# Designing a minibinder against a Sphingomonadales Hda lid domain-containing protein

A phenylalanine on a target loop stood out at this binding site, its aromatic ring lying against the strands of a 93-residue minibinder. The target was an Hda lid domain-containing protein from Sphingomonadales. All structures and binding effects here are model predictions, not experimental findings.

Target sequence: MAPTPDSPSQIALPLAPRAGDAPRRIVIGNANAPVIEALSDPARWPFGTAVLTGPPRSGKSLIGEWAAGRGIAVIDGADREDEHALFHRWNAGQEGGARAGQPLLLIADRQPWRAALPDLASRLGGSLQLAIGAPDDAMAAQLIEALAEQRGLSLAEGAADYLVPRAERSFAGLERLVLAIDRISLERQVPATMSVWRAALEALNGPEQGRLI

Starting binder: DYFEIIEISAELGYDFDLDDLIDAAENADEGQIEFDFTDDDGDDMLANVAFLYGDGGPDSDYAKLVIIVYKKNPDNPEILSFADVYILELKRQ

Folding the sequences together gives this model.
Amino acid sequence: MAPTPDSPSQIALPLAPRAGDAPRRIVIGNANAPVIEALSDPARWPFGTAVLTGPPRSGKSLIGEWAAGRGIAVIDGADREDEHALFHRWNAGQEGGARAGQPLLLIADRQPWRAALPDLASRLGGSLQLAIGAPDDAMAAQLIEALAEQRGLSLAEGAADYLVPRAERSFAGLERLVLAIDRISLERQVPATMSVWRAALEALNGPEQGRLI
Amino acid sequence: DYFEIIEISAELGYDFDLDDLIDAAENADEGQIEFDFTDDDGDDMLANVAFLYGDGGPDSDYAKLVIIVYKKNPDNPEILSFADVYILELKRQ
Repeated sequence: MAPTPDSPSQIALPLAPRAGDAPRRIVIGNANAPVIEALSDPARWPFGTAVLTGPPRSGKSLIGEWAAGRGIAVIDGADREDEHALFHRWNAGQEGGARAGQPLLLIADRQPWRAALPDLASRLGGSLQLAIGAPDDAMAAQLIEALAEQRGLSLAEGAADYLVPRAERSFAGLERLVLAIDRISLERQVPATMSVWRAALEALNGPEQGRLI
Repeated sequence: DYFEIIEISAELGYDFDLDDLIDAAENADEGQIEFDFTDDDGDDMLANVAFLYGDGGPDSDYAKLVIIVYKKNPDNPEILSFADVYILELKRQ
């Protein structure tokens, strides 16, 4: 039986399936719960605008897809857009207000995002700032499970208890760990049990002086 | 000359010195400041304050001050939850 989640706040958000793509889901936990809460009530946003940042592979684009499904205008990669166009888009939400003023979410990959156009920088400074944090142990366990499920990988009982304390604590690191487990299990033609988990951790962390592997 | 407050979007829930914030934000790099504080319940908070000139830029007779308040997660202060926002309408005197 798969491990039961330890946190009652961990709820996957449904996303519309896309043709030709495997389904994906957003794991909700400590790192993104405040972001999801703010996105659920865009009427409170100053000037109807929010900026979302976060570490690589943290699900910013998936959160953007979810927000778009809720009627929020989303510009993914806003920090790479023409700044004059963004300035006018920001102002457009103010001028027709509610009738033209769909809430606006700007997703940026750069941290910090420092706009060169002073008028835009000023407007962004008055916008709500949303940042995805780092996953705690409970969220890391859920991320490992979700990533394994996405790949059709069955992890033996106790995987999260073993892996979470030993894994790089980042979204990208957890993804690489699950991918390494999947690859090694397939290459050796064995189930994803403890020996595979240790091999994956060694492959990613490498030998370190004094390591127990 | 200086900017006076002609309207505030909501009753303040915090003991801010608004005149000091207006002056500090107007004179700050990019018109923005932030600071930590503790609310009446003892929660750790963060305020972001932005000064926005009205149409015409620095020559405008009008401006806004935006105060966005976040609560810090007690277990991980880097995780911030949106708590409150205040928008002050300002007029140059």

That residue, target Phe47, met binder Leu52, Lys64, Val66 and Ile87. Nearby, target Leu128 lay against binder Ile68, Tyr70 and Phe82. Each binder mutant was made from, and compared with, the best design so far, called the template.

## 1. Tyrosine 70 to phenylalanine

Binder Tyr70, on strand 4, rested against target Leu128 and hydrogen-bonded to the backbone of Gln129. As I read the prediction, removing its hydroxyl was a loss for binding. The mutant could not be placed reliably, but since the ring remained, the missing hydrogen bond was the likely cause.

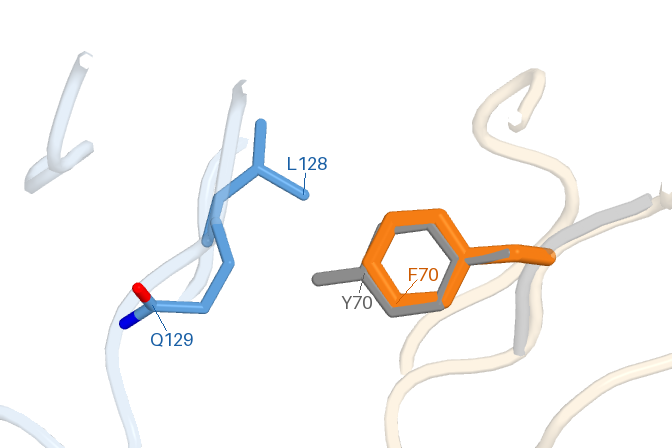
Tyrosine 70 to phenylalanine overlaid on the template pose, with the old side chain gray, the new one orange, and target Leu128 and Gln129 blue. The close-ups each come from a single predicted structure, whose polar contacts are dashed; a bond that most other predictions lack is treated as absent in the text.

## 2. Serine 81 to aspartate

Binder Ser81, on strand 5, only grazed target Pro34. The model suggested that aspartate left affinity far lower than before. No dependable pose emerged, though repulsion from target Glu37 was a possible cause.

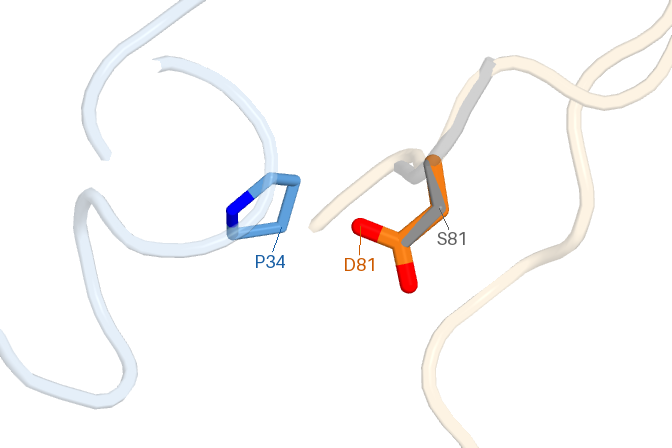
Serine 81 to aspartate overlaid on the template pose, beside target Pro34.

## 3. Lysine 64 to isoleucine

Binder Lys64, on strand 4, lay against target Phe47. With isoleucine present, predicted binding appeared greatly diminished. The geometry was uncertain, but a short, branched residue may have lacked lysine's flexible reach along the ring.

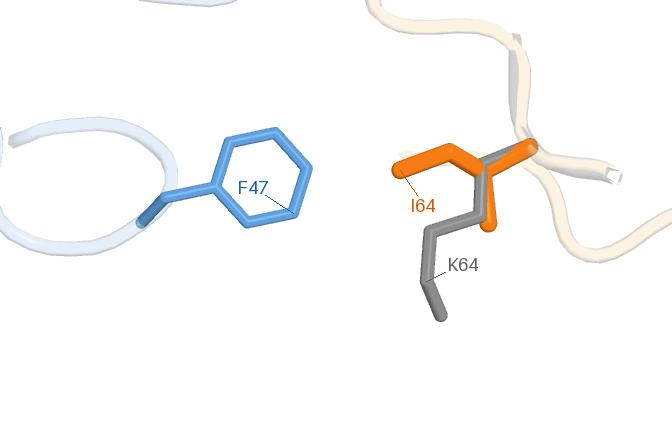
Lysine 64 to isoleucine overlaid on the template pose, beside target Phe47.

## 4. Serine 81 to leucine

A larger, nonpolar side chain replaced binder Ser81, which brushed target Pro34. Scoring the mutation suggested poorer predicted binding. The pose was unreliable, but hydrophobicity alone seemed insufficient here.

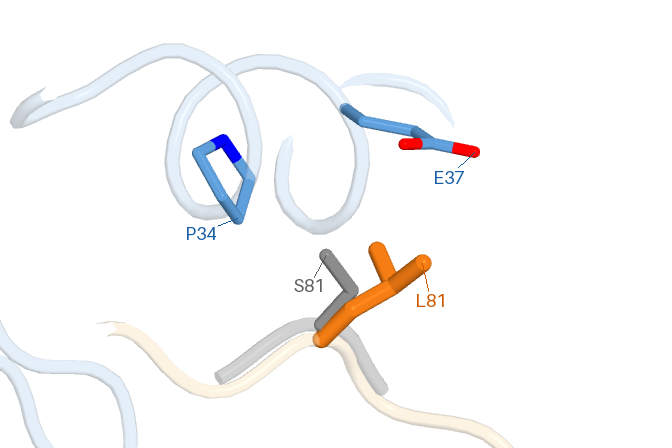
Serine 81 to leucine, with target Pro34 and Glu37.

## 5. Mutations at 66, 70, 81 and 83

This mutant changed valine 66 to histidine, tyrosine 70 to aspartate, serine 81 to valine and alanine 83 to glutamine. On the target, the valine had touched Phe47 and Gly126, the tyrosine Leu128 and Gln129, and the serine, faintly, Pro34. The alanine's backbone had hydrogen-bonded to target Arg44.

To my eye, the combination was a large predicted loss for binding. No trustworthy pose resulted. Polar groups probably suited the nonpolar patch poorly, although no single mutation could be blamed.

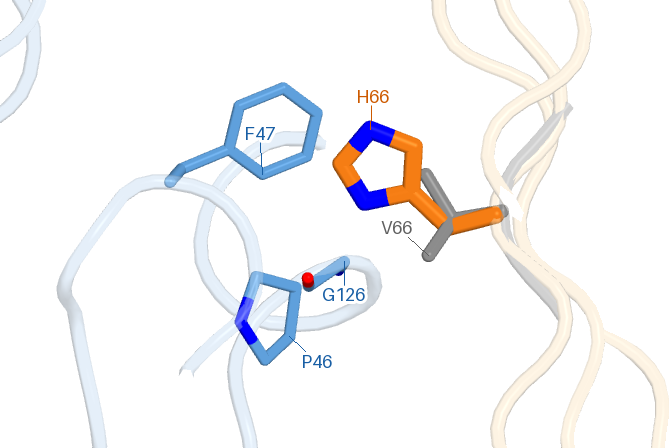
Valine 66 to histidine overlaid on the template pose, with target Pro46, Phe47 and Gly126.

## 6. Tyrosine 70 to alanine

This mutation removed the ring and hydroxyl with which binder Tyr70 met target Leu128 and Gln129. The model put affinity far below the template's and left the pose unsettled. The drop exceeded that with phenylalanine, implying that the ring contributed as well as the hydroxyl.

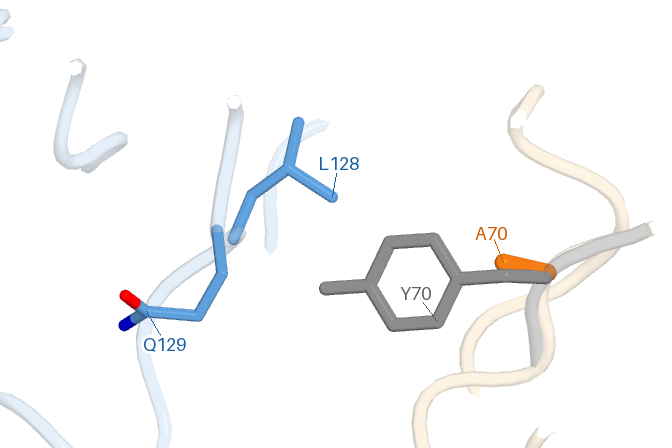
Tyrosine 70 to alanine overlaid on the template pose, with target Leu128 and Gln129.

## 7. Mutations at 32, 52, 66 and 82

The mutations were glutamine 32 to phenylalanine, leucine 52 to isoleucine, valine 66 to leucine and phenylalanine 82 to leucine. The glutamine had touched target Gly125 and hydrogen-bonded to the Ala121 backbone. The leucine had met target Phe47 and Arg123, the valine Phe47 and Gly126, and the phenylalanine Arg44 and Leu128.

In their presence, modelled binding appeared diminished, with no convincing pose. All the replacements were nonpolar, so altered shape or the lost hydrogen bond may have been responsible.

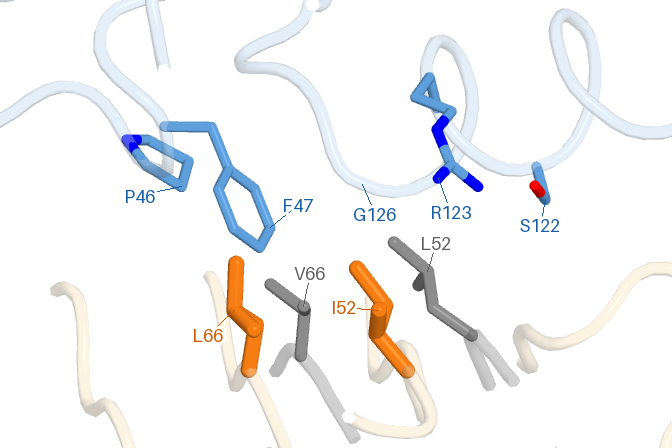
Valine 66 to leucine and leucine 52 to isoleucine, with target Phe47, Arg123 and Gly126.

## 8. Mutations at 62, 82, 83 and 87

This mutant changed tyrosine 62 to glutamate, phenylalanine 82 to leucine, alanine 83 to glycine and isoleucine 87 to threonine. The tyrosine had no lasting target contact, while the phenylalanine had met target Arg44 and Leu128, the alanine Arg44, and the isoleucine Phe47.

Scoring the set suggested much poorer predicted binding. Its placement was uncertain. Smaller side chains may have thinned the packing, and flexible glycine may have loosened strand 5.

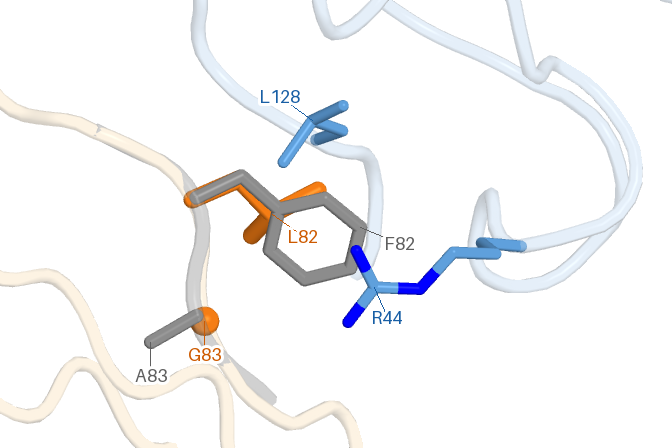
Phenylalanine 82 to leucine and alanine 83 to glycine overlaid on the template pose, with target Arg44 and Leu128.

## 9. Leucine 52 to isoleucine

Binder Leu52, on strand 3, sat against target Phe47 and Arg123. The way I saw it, isoleucine was a predicted gain for binding, and this mutant became the template.

Ile52 kept those contacts and added target Ser122. Branching nearer the backbone suits strands and may have improved the fit. In mutant 7, the accompanying mutations had apparently masked this benefit.

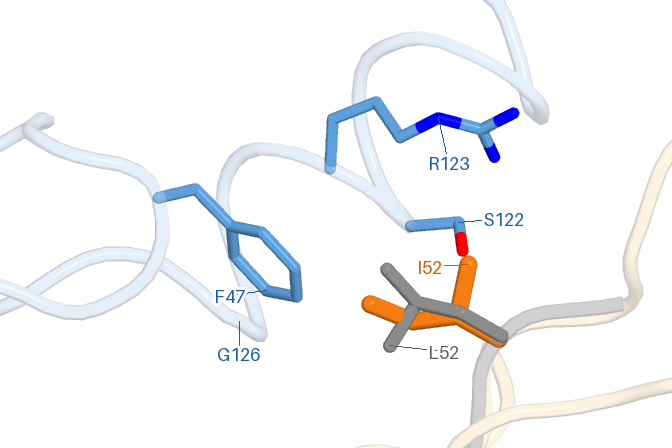
Leucine 52 to isoleucine, with target Phe47, Ser122, Arg123 and Gly126.

## 10. Mutations at 68, 79, 80 and 82

The mutations were isoleucine 68 to methionine, isoleucine 79 to leucine, leucine 80 to glutamate and phenylalanine 82 to aspartate. In order, the old residues had touched target Pro46 and Leu128; Asn30 and Pro34; Pro34, marginally; and Arg44 and Leu128.

The model suggested that these left affinity far lower, and it offered no reliable pose. Replacing nonpolar side chains with acids plausibly disrupted packing, particularly around target Leu128.

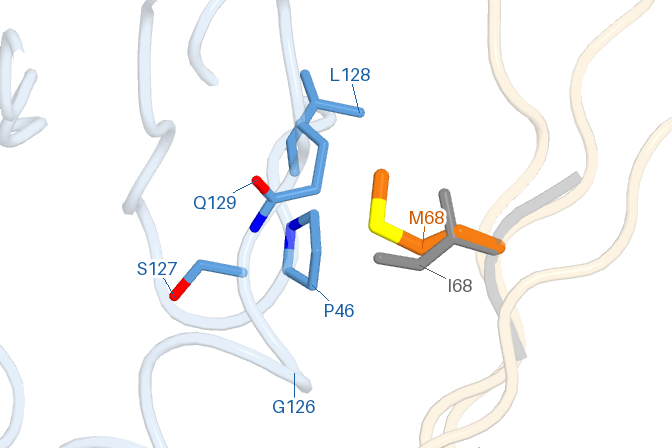
Isoleucine 68 to methionine overlaid on the template pose, with target Pro46 and Gly126 through Gln129.

## 11. Mutations at 31, 32, 38 and 81

This mutant changed glycine 31 to glutamine, glutamine 32 to phenylalanine, threonine 38 to glutamate and serine 81 to tryptophan. Binder Gly31, in a loop, and Thr38, on strand 2, had no persistent target contacts. Binder Gln32 had met target Ala121 and Gly125, and the serine had skimmed Pro34.

With these mutations present, predicted binding appeared greatly enhanced, and all four entered the template.

Binder Trp81 spread across target Ala33, Pro34 and Glu37. Binder Phe32 still touched target Gly125 but lacked the hydrogen bond to Ala121, and binder Tyr70 lost packing against target Gln129. Binder Gln31 and Glu38 remained unengaged. Tryptophan's broad ring may have covered the target helix as aspartate, leucine and valine could not, but no mutant isolated its contribution.

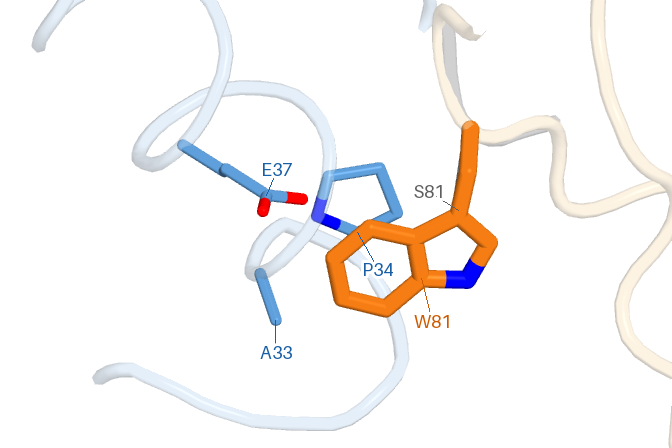
Serine 81 to tryptophan, with target Ala33, Pro34 and Glu37.

## 12. Mutations at 30, 80, 82 and 85

The mutations were glutamate 30 to aspartate, leucine 80 to histidine, phenylalanine 82 to methionine and valine 85 to aspartate. The glutamate, in a loop, had formed a salt bridge with target Arg114. The leucine had grazed target Pro34, the phenylalanine had met Arg44 and Leu128, and the valine Pro46.

Scoring them pointed to far poorer predicted binding, and the binder adopted a different pose. Its Asp30 hydrogen-bonded to the backbones of target Asn30 and Met139 but sat near the like-charged Asp136. Its Met82 met target Ile26, Leu62 and Trp66, while its Asp85 paired with target Arg70. These contacts evidently did not compensate for the original interface.

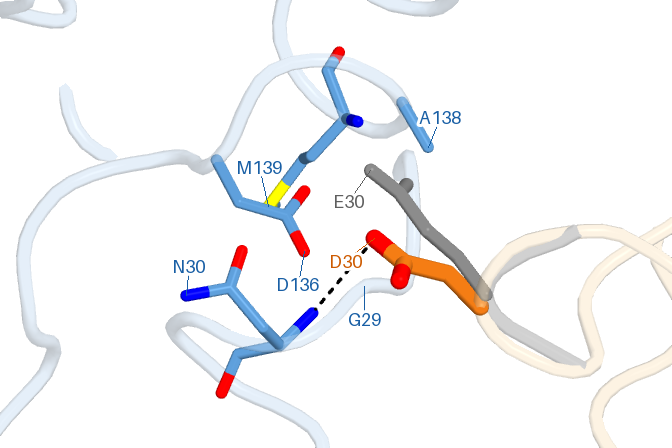
Glutamate 30 to aspartate, with the template overlaid on the new pose near target Asn30, Asp136 and Met139.

## 13. Mutations at 30, 32, 82 and 87

This mutant changed glutamate 30 to glutamine, phenylalanine 32 to valine, phenylalanine 82 to leucine and isoleucine 87 to leucine. Their respective target partners had been Arg114; Gly125; Arg44 and Leu128; and Pro46 and Phe47.

I read the result as a large predicted loss for binding. The pose was doubtful, but giving up a salt bridge and aromatic surface together was a plausible cause.

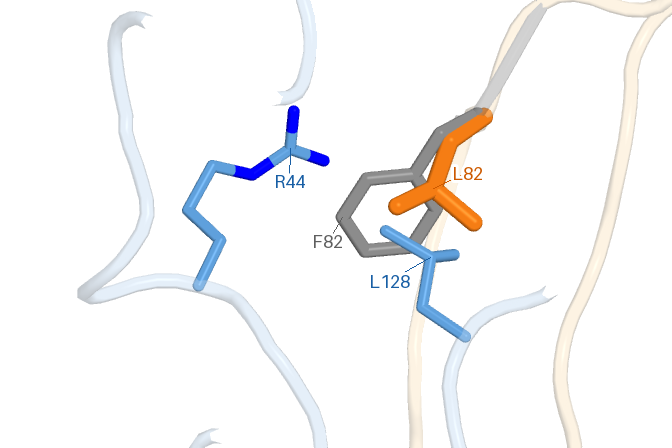
Phenylalanine 82 to leucine overlaid on the template pose, with target Arg44 and Leu128.

## 14. Mutations at 51, 68, 82 and 87

The mutations were phenylalanine 51 to aspartate, isoleucine 68 to glycine, phenylalanine 82 to tyrosine and isoleucine 87 to glutamate. Binder Phe51 had brushed target Ser122, while the others together had covered target Arg44, Pro46, Phe47 and Leu128.

The model indicated that affinity ended far lower than before, without a credible pose. Removing a side chain beside target Leu128 and adding charge beside Phe47 probably damaged the nonpolar interface.

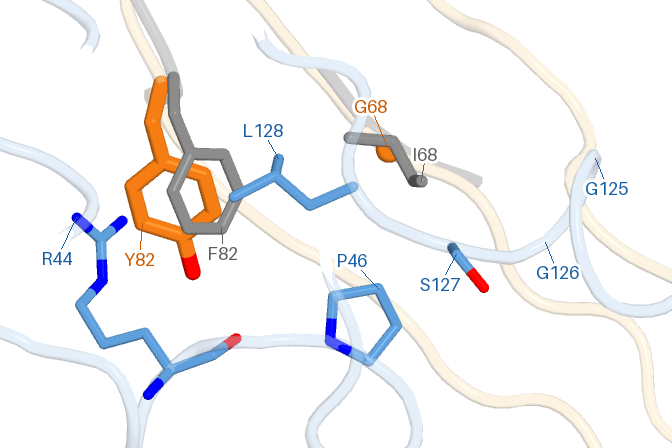
Phenylalanine 82 to tyrosine and isoleucine 68 to glycine overlaid on the template pose, with target Arg44, Pro46 and Leu128.

## 15. Mutations at 48, 52, 66 and 87

This mutant changed asparagine 48 to aspartate, isoleucine 52 to valine, valine 66 to threonine and isoleucine 87 to proline. The asparagine had scarcely reached target Gln129, whereas the others had all bordered target Phe47.

In their presence, computed binding appeared sharply diminished. No pose was dependable, but packing around target Phe47 may have suffered, and proline, lacking a backbone amide hydrogen, may have distorted strand 5.

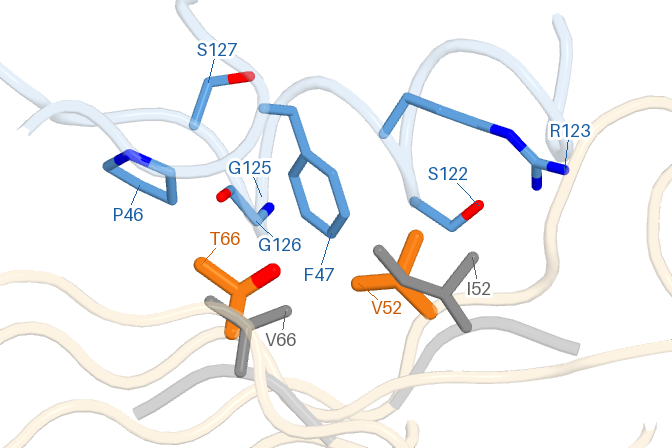
Isoleucine 52 to valine and valine 66 to threonine overlaid on the template pose, with target Phe47, Ser122, Arg123 and Gly126.

## What this target wants from a binder

Mutant 11 was the best design, with far better predicted binding than the start. It carried Gln31, Phe32, Glu38, Ile52 and Trp81.

Final binder: DYFEIIEISAELGYDFDLDDLIDAAENADEQFIEFDFEDDDGDDMLANVAFIYGDGGPDSDYAKLVIIVYKKNPDNPEILWFADVYILELKRQ

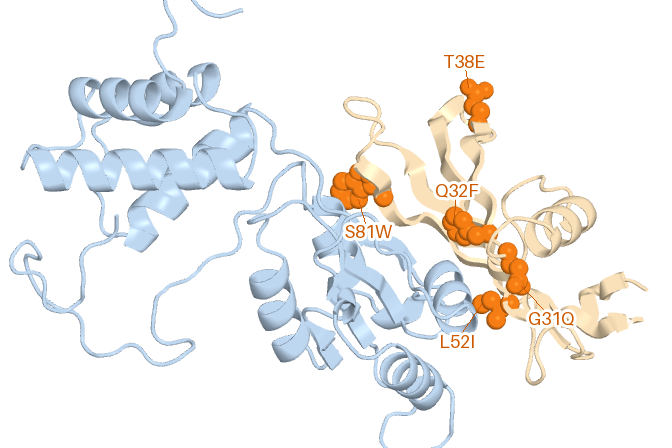
The final complex, with the target pale blue, the binder pale orange, and side chains that differ from the start as orange spheres.

The predictions favored a closely fitted, largely nonpolar sheet. Binder Ile52, Val66, Ile87 and the long Lys64 surrounded target Phe47, while binder Ile68, Phe82 and Val85 covered target Pro46 and Leu128. Binder Phe32 and Ala50 lay over target Gly125. Polar links joined binder Glu30 to target Arg114 and the backbone of binder Ala83 to target Arg44.

Single mutations gave the clearest preferences: isoleucine over leucine at 52, lysine over isoleucine at 64, and both ring and hydroxyl at 70. Support for a broad aromatic at 81 came only from a combination. The predictions argued against aspartate or leucine at 81 and, less certainly because the mutations came in groups, against replacing binder Phe82 or putting acids, glycine or proline into the nonpolar face.